The target is the response regulator receiver protein from Haliscomenobacter.

Target sequence: MEKIHVAIVEDLTEFRERYSRLINLTEGFVCLPEHQFPCCEDSVPTLIEDPRIKVVIQDIGMPKGHINGIASMQQIKNKRQGLLFMIATVYIEDTYLFEALCAGADSYMLKTDPDAVFVHHLKELALENGRPFSGPLMRKILDVFRSQESDNNKIKPTAFQKQLLEKILEGEINEIAYTNEELAEELNRQVKEITREIRAIYKMLHVNNRKEMIKKYQSWKVRFFGFD

Starting nanobody, numbered sequentially along its chain: QVQLVESGGGLVQAGGSLRLSCAASGFTFSNSLMRWYRQAPGKEREWVAAIFPNGGITYYADSVKGRFTISRDNAKNTVYLQMNSLKPEDTAVYYCNVVLLLPGFEKEEYWGQGTQVTVSA

Here is the predicted structure of the unmutated complex.
Amino acid sequence: MEKIHVAIVEDLTEFRERYSRLINLTEGFVCLPEHQFPCCEDSVPTLIEDPRIKVVIQDIGMPKGHINGIASMQQIKNKRQGLLFMIATVYIEDTYLFEALCAGADSYMLKTDPDAVFVHHLKELALENGRPFSGPLMRKILDVFRSQESDNNKIKPTAFQKQLLEKILEGEINEIAYTNEELAEELNRQVKEITREIRAIYKMLHVNNRKEMIKKYQSWKVRFFGFD
Amino acid sequence: QVQLVESGGGLVQAGGSLRLSCAASGFTFSNSLMRWYRQAPGKEREWVAAIFPNGGITYYADSVKGRFTISRDNAKNTVYLQMNSLKPEDTAVYYCNVVLLLPGFEKEEYWGQGTQVTVSA
């Protein structure tokens, strides 16, 4: 049986060595030294052109000045079919997970998973047509679907609440923290109306402050469900 | 502002022990990958140990395995390096390190100023 070739794209030497060792100890798998990359730029030509490589262990983040793992995966998928991407990360933030899914990740796992779990997921992905996710990440995905699948789509922002959220987000992108008074002026409304609607949005999103509101709206709405 | 402040370095005789501490601030410590590095005179900085956010997963360079133990106290935002059976070749400046993932999927490393460990024969 020909071995399944796995590539690693990981800037941190200790993790690149961990995964290469685990792969090379797994029967039926090989990670050649020339398929172990410290940055995405070095990996892209090989990942596009070497037909032996079937799976990529892709770190999501890269040092400043390098393209990130999501952008790299998209570039490769535009030119090559059939290459499977397992995203590996220590980071569990919603933004990273959903962006990776939208970009076409085939699997997503935490570096905190035990070695045996990594090996099991690698086999499931490569041999069994599975798309394994680490448990905590799958829970986040299920939480999103349960929110969306709720027959209680009653928890939707009104048109004004959407306008208010978009204005607050616009400010965040431009490094402007609008006060409620400024929002009232910008939207031609009463300050007490702005305050009331922000409180209603907090209840709707189950958040306690503006920072939490912004984070939840950005990661969930923009990346996964296509809100304007 | 990310800050890492090492302490606990000093002079110790071979076979002795030291415990290094790194106090961290300016980021969510409980979700961070914390590492120790060292740099001996005339040599490149080398990795020593790493500890994952959940504290149950640790990694060590071969040269220190079995002698050094990395640990963390998430309540105190502090990572530790217990160094036992010290050897003269362990003499180095020891650095605390964190790698954070910023918006746009950019990793950024932050370093402390370091603490000197000197092991005399």

All structures and binding effects here are predictions from computer-modelled interfaces, not measurements.

## Candidate 1

Q: What does G104→R, in the binder's CDR3, do to binding?

A: Predicted binding is about the same, so the starting design remains the template, the best design so far and the base for the next swap. Glycine's backbone hydrogen bond to target N68 gives way to a glancing contact, while binder P53 gains contact with target V90.

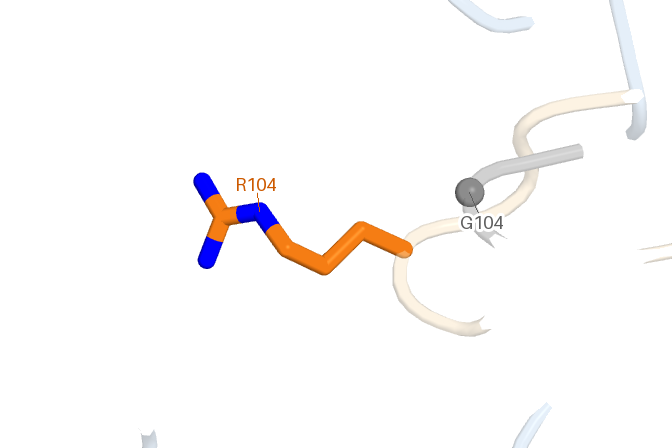
G104→R, with no target residue near enough to draw; close-ups show the old side chain in gray, the new in orange and target residues in blue. Only one of the repeated predictions is pictured each time, with dashes for its possible hydrogen bonds; the text follows the consensus of the predictions, so the two can differ.

## Candidate 2

Q: How does the binder fare with E109→T in CDR3?

A: It is predicted to bind about as well as the template, which stays. The glutamate only grazes target L12 and threonine has no lasting target contact, so little changes at the interface.

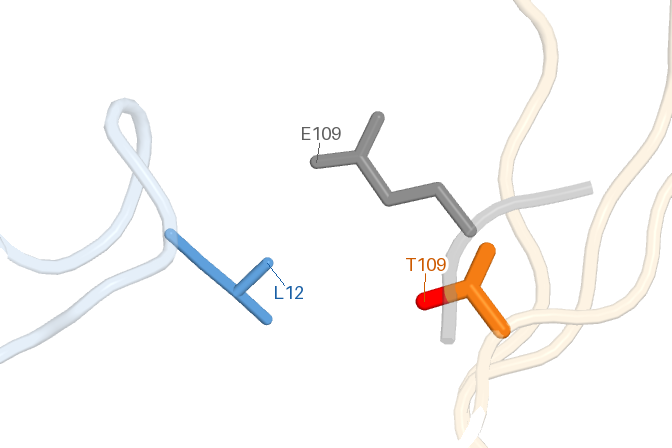
E109→T beside target L12.

## Candidate 3

Q: What follows from K107→N in CDR3?

A: The candidate is predicted to bind more weakly and is dropped. Binder K107 forms salt bridges with target E10, D11 and D59, lies against G61 and M62, and shares a backbone hydrogen bond with M62. The variant cannot be placed reliably, so its contacts are unknown, but a short, neutral asparagine probably cannot satisfy this acidic cluster.

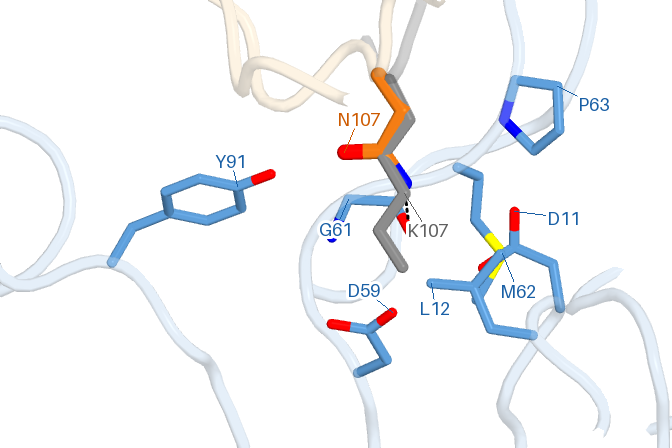
K107→N with target residues including D11, D59, G61 and M62.

## Candidate 4

Q: Does F105→H in CDR3 change binding?

A: The prediction is essentially unchanged, and the template keeps phenylalanine. Both rings sit against target I60, N68, I70, Y96 and E99, with a backbone hydrogen bond to M62. Histidine adds a hydrogen bond to target E99, and binder K107 gains one to target G61. However, binder L101 and G104 lose their backbone bonds to target Y96 and N68, so gains and losses may cancel.

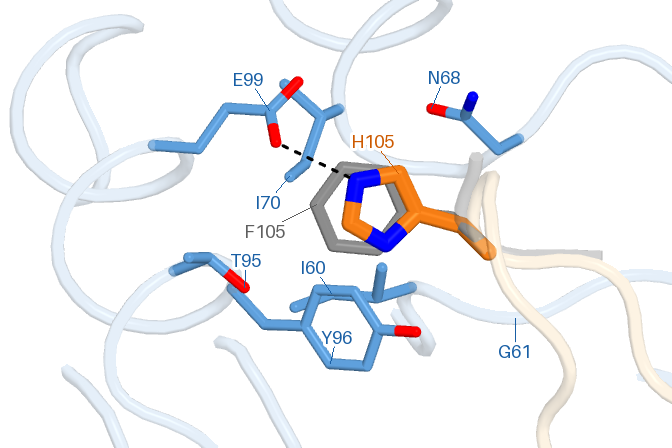
F105→H among target residues including I60, N68, I70, Y96 and E99.

## Candidate 5

Q: What happens with F105→W + K107→R, both in CDR3?

A: The pair is predicted to bind far more weakly, and neither swap is kept. Modelling yields no trustworthy arrangement of the complex. Tryptophan may crowd the pocket around target I60 and Y96, or arginine's broad tip may fit the acidic cluster poorly despite its positive charge. The two effects cannot be separated.

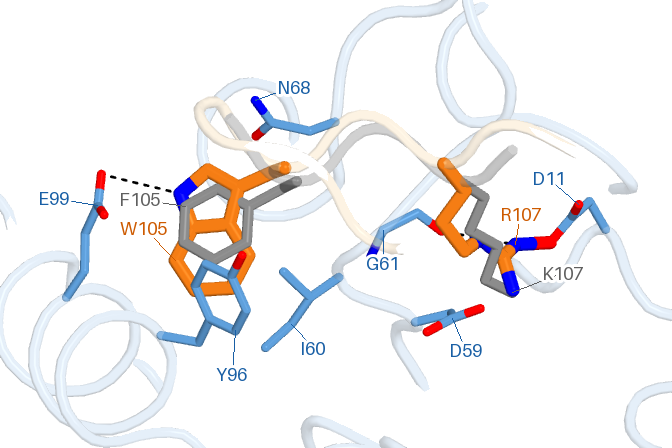
F105→W + K107→R with target residues including D11, D59, I60 and Y96.

## Candidate 6

Q: In CDR2, what is the effect of N54→D?

A: Predicted binding holds level, and the template is unchanged. Asparagine rests against target T112, whereas aspartate finds no consistent partner, which suggests that this contact contributes little.

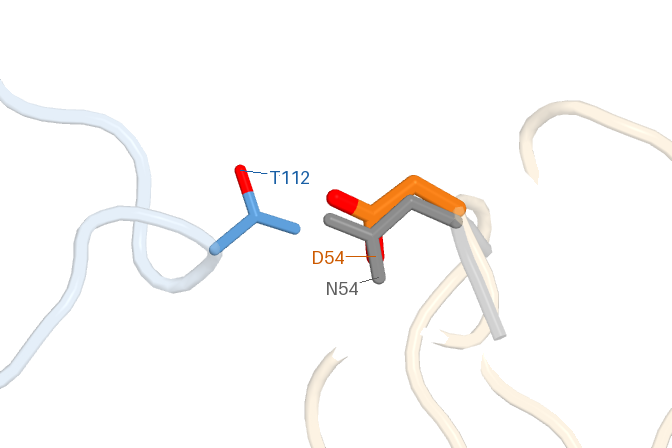
N54→D beside target T112.

## Candidate 7

Q: How does F52→D in CDR2 compare with the template?

A: It is predicted to bind more tightly and becomes the template. Phenylalanine touches target F15, K111 and T112, and aspartate keeps only T112. Meanwhile binder P53 gains contact with target T112, and binder Y59 with target E14. The smaller side chain may let its neighbours settle closer, and its charge may suit nearby target K111, although no salt bridge appears.

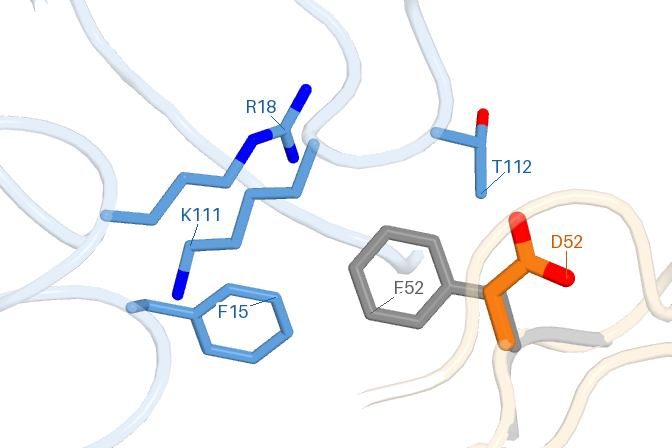
F52→D with target F15, R18, K111 and T112.

## Candidate 8

Q: What does F105→P in CDR3 do?

A: It makes no clear difference to predicted binding and is not adopted. Proline keeps contact with target I60, N68, I70 and Y96 and adds G61, but loses E99 and the backbone bond to M62. A backbone hydrogen bond to target Y96 passes from binder L101 to G104. In this template, the pocket apparently does not require an aromatic ring.

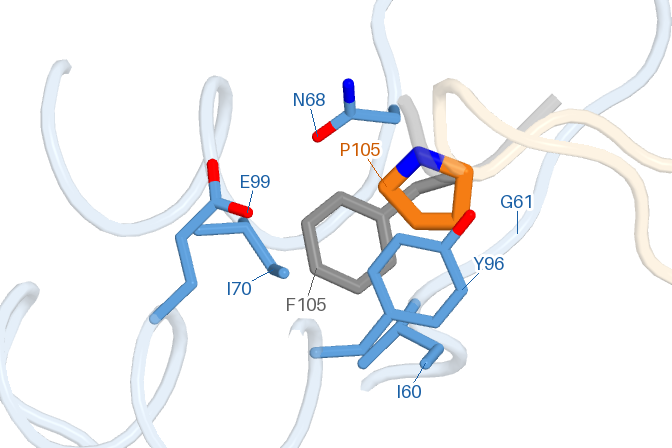
F105→P among target I60, G61, N68, I70, Y96 and E99.

## Candidate 9

Q: What comes of E109→Q in CDR3?

A: Tighter binding is predicted, so Q109 joins D52 in the template. Neither glutamate nor glutamine holds a stable target contact here. Elsewhere, binder A50 meets target E14 and binder P53 leaves target T112. The contacts do not explain the gain, and charge removal alone is a doubtful reason, since threonine made no difference in the earlier template.

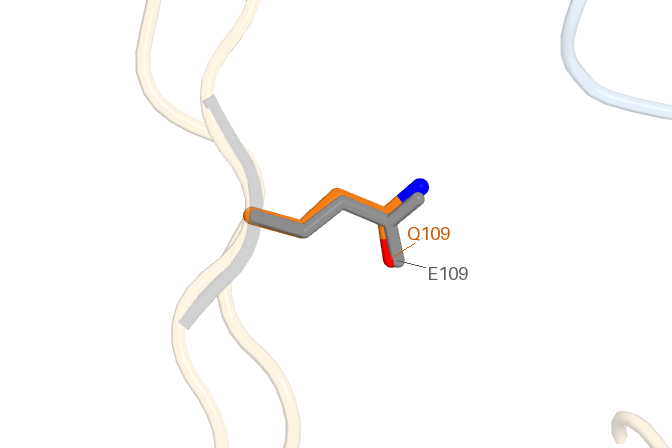
E109→Q, with no target residue near enough to draw.

## Candidate 10

Q: How does the binder respond to L101→R in CDR3?

A: It is predicted to bind more weakly, so leucine stays. Leucine lies against target Y91 and Y96 and makes a backbone hydrogen bond to Y96, while arginine retains only Y91. Binder Y59 also loses its hydrogen bond to target R18, and new contacts with target T13 and G61 seem not to compensate. A nonpolar side chain probably suits these tyrosines better.

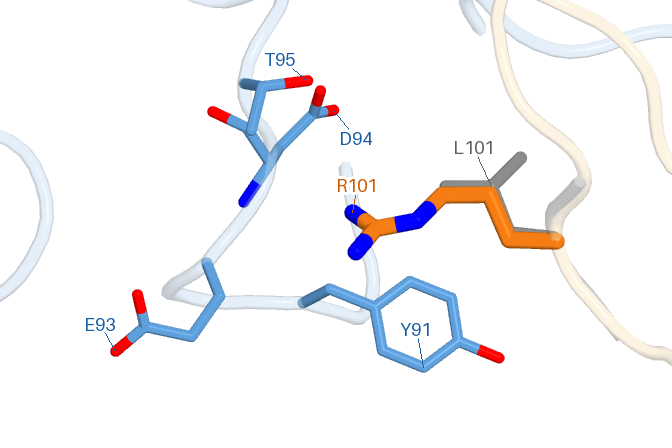
L101→R near target Y91, E93, D94 and T95, with the old binder laid onto the new pose.

## Candidate 11

Q: What is the result of I57→V + L102→M, in CDR2 and CDR3 respectively?

A: Weaker binding is predicted, and both swaps are discarded. Valine preserves isoleucine's contact with target T112, but methionine only brushes target Y96, to which binder L102 makes a backbone hydrogen bond. That loss is a plausible cause, though neither swap is tested alone.

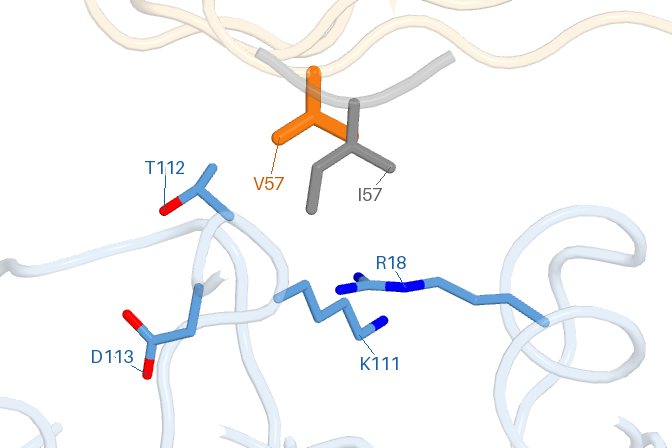
I57→V with target R18, K111, T112 and D113.

## Candidate 12

Q: Where does Y59→S in CDR2 leave the design?

A: It is predicted to bind far more weakly, and the template keeps tyrosine. The ring lies across target E14, F15 and R18, with a hydrogen bond to R18, whereas serine touches only T112. Binder L33, A50 and D52 also lose their contacts with target F15, E14 and T112, although binder Y37 picks up target E14. The large side chain seems to hold the binder in position on this helix.

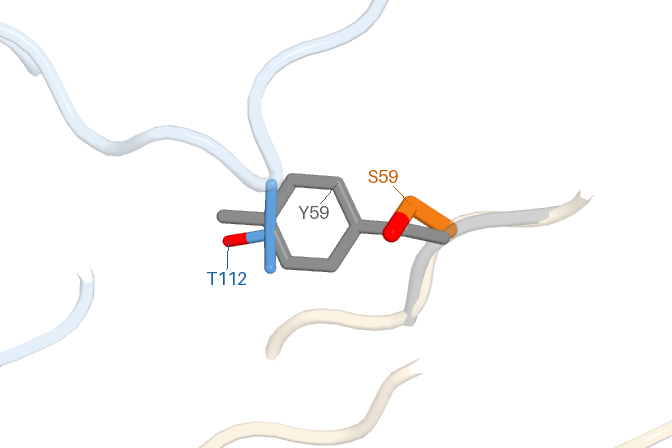
Y59→S near target T112, with the old binder laid onto the new pose.

## Candidate 13

Q: What do G104→R + F105→L do together in CDR3?

A: This candidate is predicted to bind more tightly, and both swaps enter the template. The backbone hydrogen bond from binder position 104 moves from target N68 to Y96. Leucine gives up target E99 but keeps I60, N68, I70, Y96 and the backbone bond to M62, and may fit this largely nonpolar pocket more comfortably. G104→R alone was neutral in the starting design and leucine is never tried alone, so neither can take sole credit.

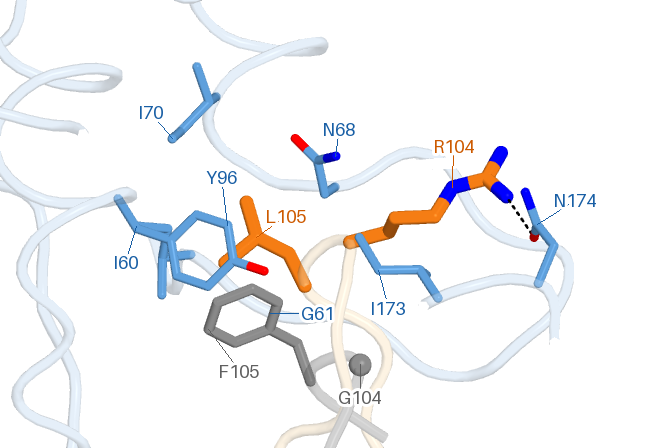
G104→R + F105→L with target residues including I60, N68, I70 and Y96.

## Candidate 14

Q: What happens when CDR3 now takes L105→P?

A: Predicted binding is much weaker, so leucine remains. Proline keeps target I60, N68, Y96 and the backbone bond to M62, but no longer reaches I70. It did reach I70 in candidate 8, where it was tolerated. Its cost therefore seems to depend on context, perhaps on the neighbouring binder R104 or on replacing leucine rather than phenylalanine.

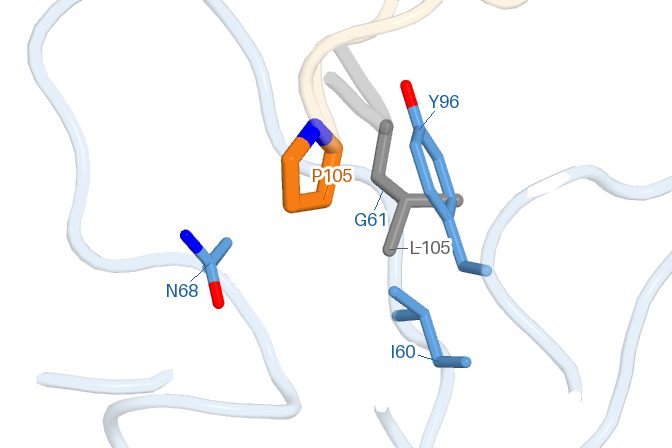
L105→P near target I60, G61, N68 and Y96, with the old binder laid onto the new pose.

## Candidate 15

Q: How does A50→L in CDR2 turn out?

A: The binder is predicted to bind more weakly, and alanine is retained. Alanine touches target E14, and leucine extends to F15 as well. Binder Y59 loses its contacts with both, while gaining a hydrogen bond to the backbone of target D113. The added bulk appears to push the tyrosine aside.

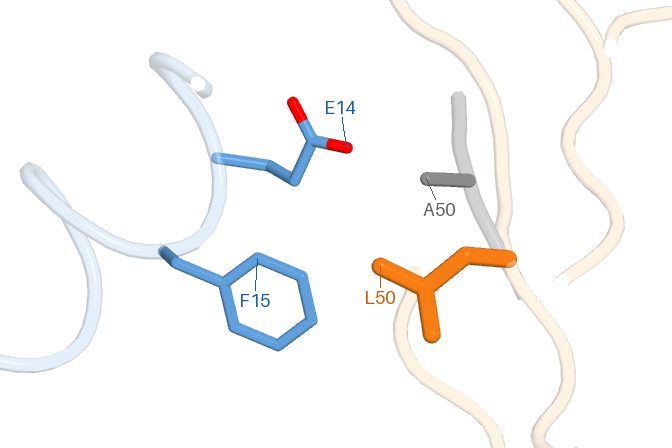
A50→L beside target E14 and F15.

## Candidate 16

Q: What is the effect of E106→G in CDR3?

A: Far weaker binding is predicted, and the swap is dropped. Glutamate lies against target K64, while glycine only skims M62. Binder K107 gains a backbone bond with target K64, but binder Y59 loses its hydrogen bond to target R18. Glycine may loosen the loop between binder L105 and K107, besides removing a negative charge near a target lysine.

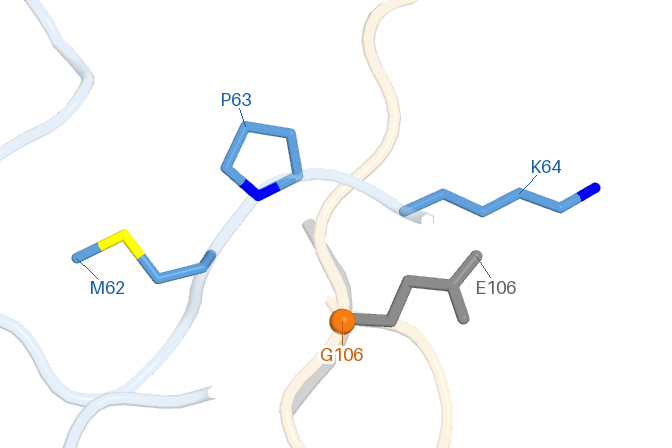
E106→G with target M62, P63 and K64.

## Candidate 17

Q: How does the CDR3 pair L100→F + L105→P fare?

A: It is predicted to bind much more weakly, leaving the template as it is. Either side chain at binder position 100 makes only marginal contact with target Y91. Proline again loses target I70, and binder Y59 loses its hydrogen bond to target R18. Candidate 14 suggests that proline is enough to explain the drop, so the effect of phenylalanine is unclear.

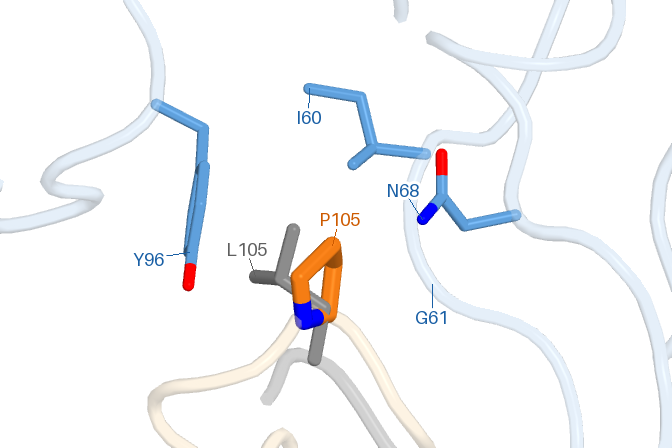
L105→P near target I60, G61, N68 and Y96, with the old binder laid onto the new pose.

## What the target wants

The best design is candidate 13, carrying F52→D + G104→R + F105→L + E109→Q. It is predicted to bind far more tightly than the start, with moderate confidence in the modelled interface.

Final sequence: QVQLVESGGGLVQAGGSLRLSCAASGFTFSNSLMRWYRQAPGKEREWVAAIDPNGGITYYADSVKGRFTISRDNAKNTVYLQMNSLKPEDTAVYYCNVVLLLPRLEKEQYWGQGTQVTVSA

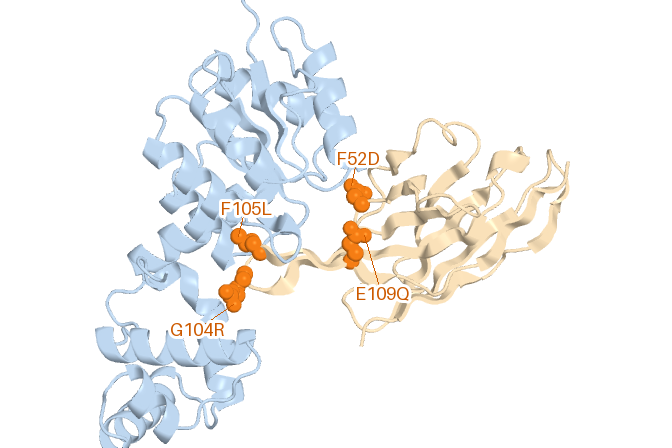
The final complex, with the target in pale blue, the binder in pale orange and side chains that differ from the start as orange spheres.

In CDR3, the predictions favor lysine at binder position 107, facing target E10, D11 and D59, and glutamate at 106, against target K64. They favor leucine at 101, against target Y91, and leucine at 105, paired with arginine at 104, in the pocket of target I60, N68, I70 and Y96. The backbones at binder 105 and 107 fasten this loop to target M62. Glutamine is preferred at 109, for unclear reasons.

On the target helix bearing E14, F15 and R18, they favor tyrosine at binder 59, with small side chains nearby: alanine at 50 and aspartate at 52. Binder L33, R35 and W47 also contact this helix, with R35 forming a salt bridge to target E14, but none is varied.

The predictions argue against replacing binder K107, shrinking Y59, enlarging A50, or placing arginine at 101, glycine at 106 or, in the final loop, proline at 105.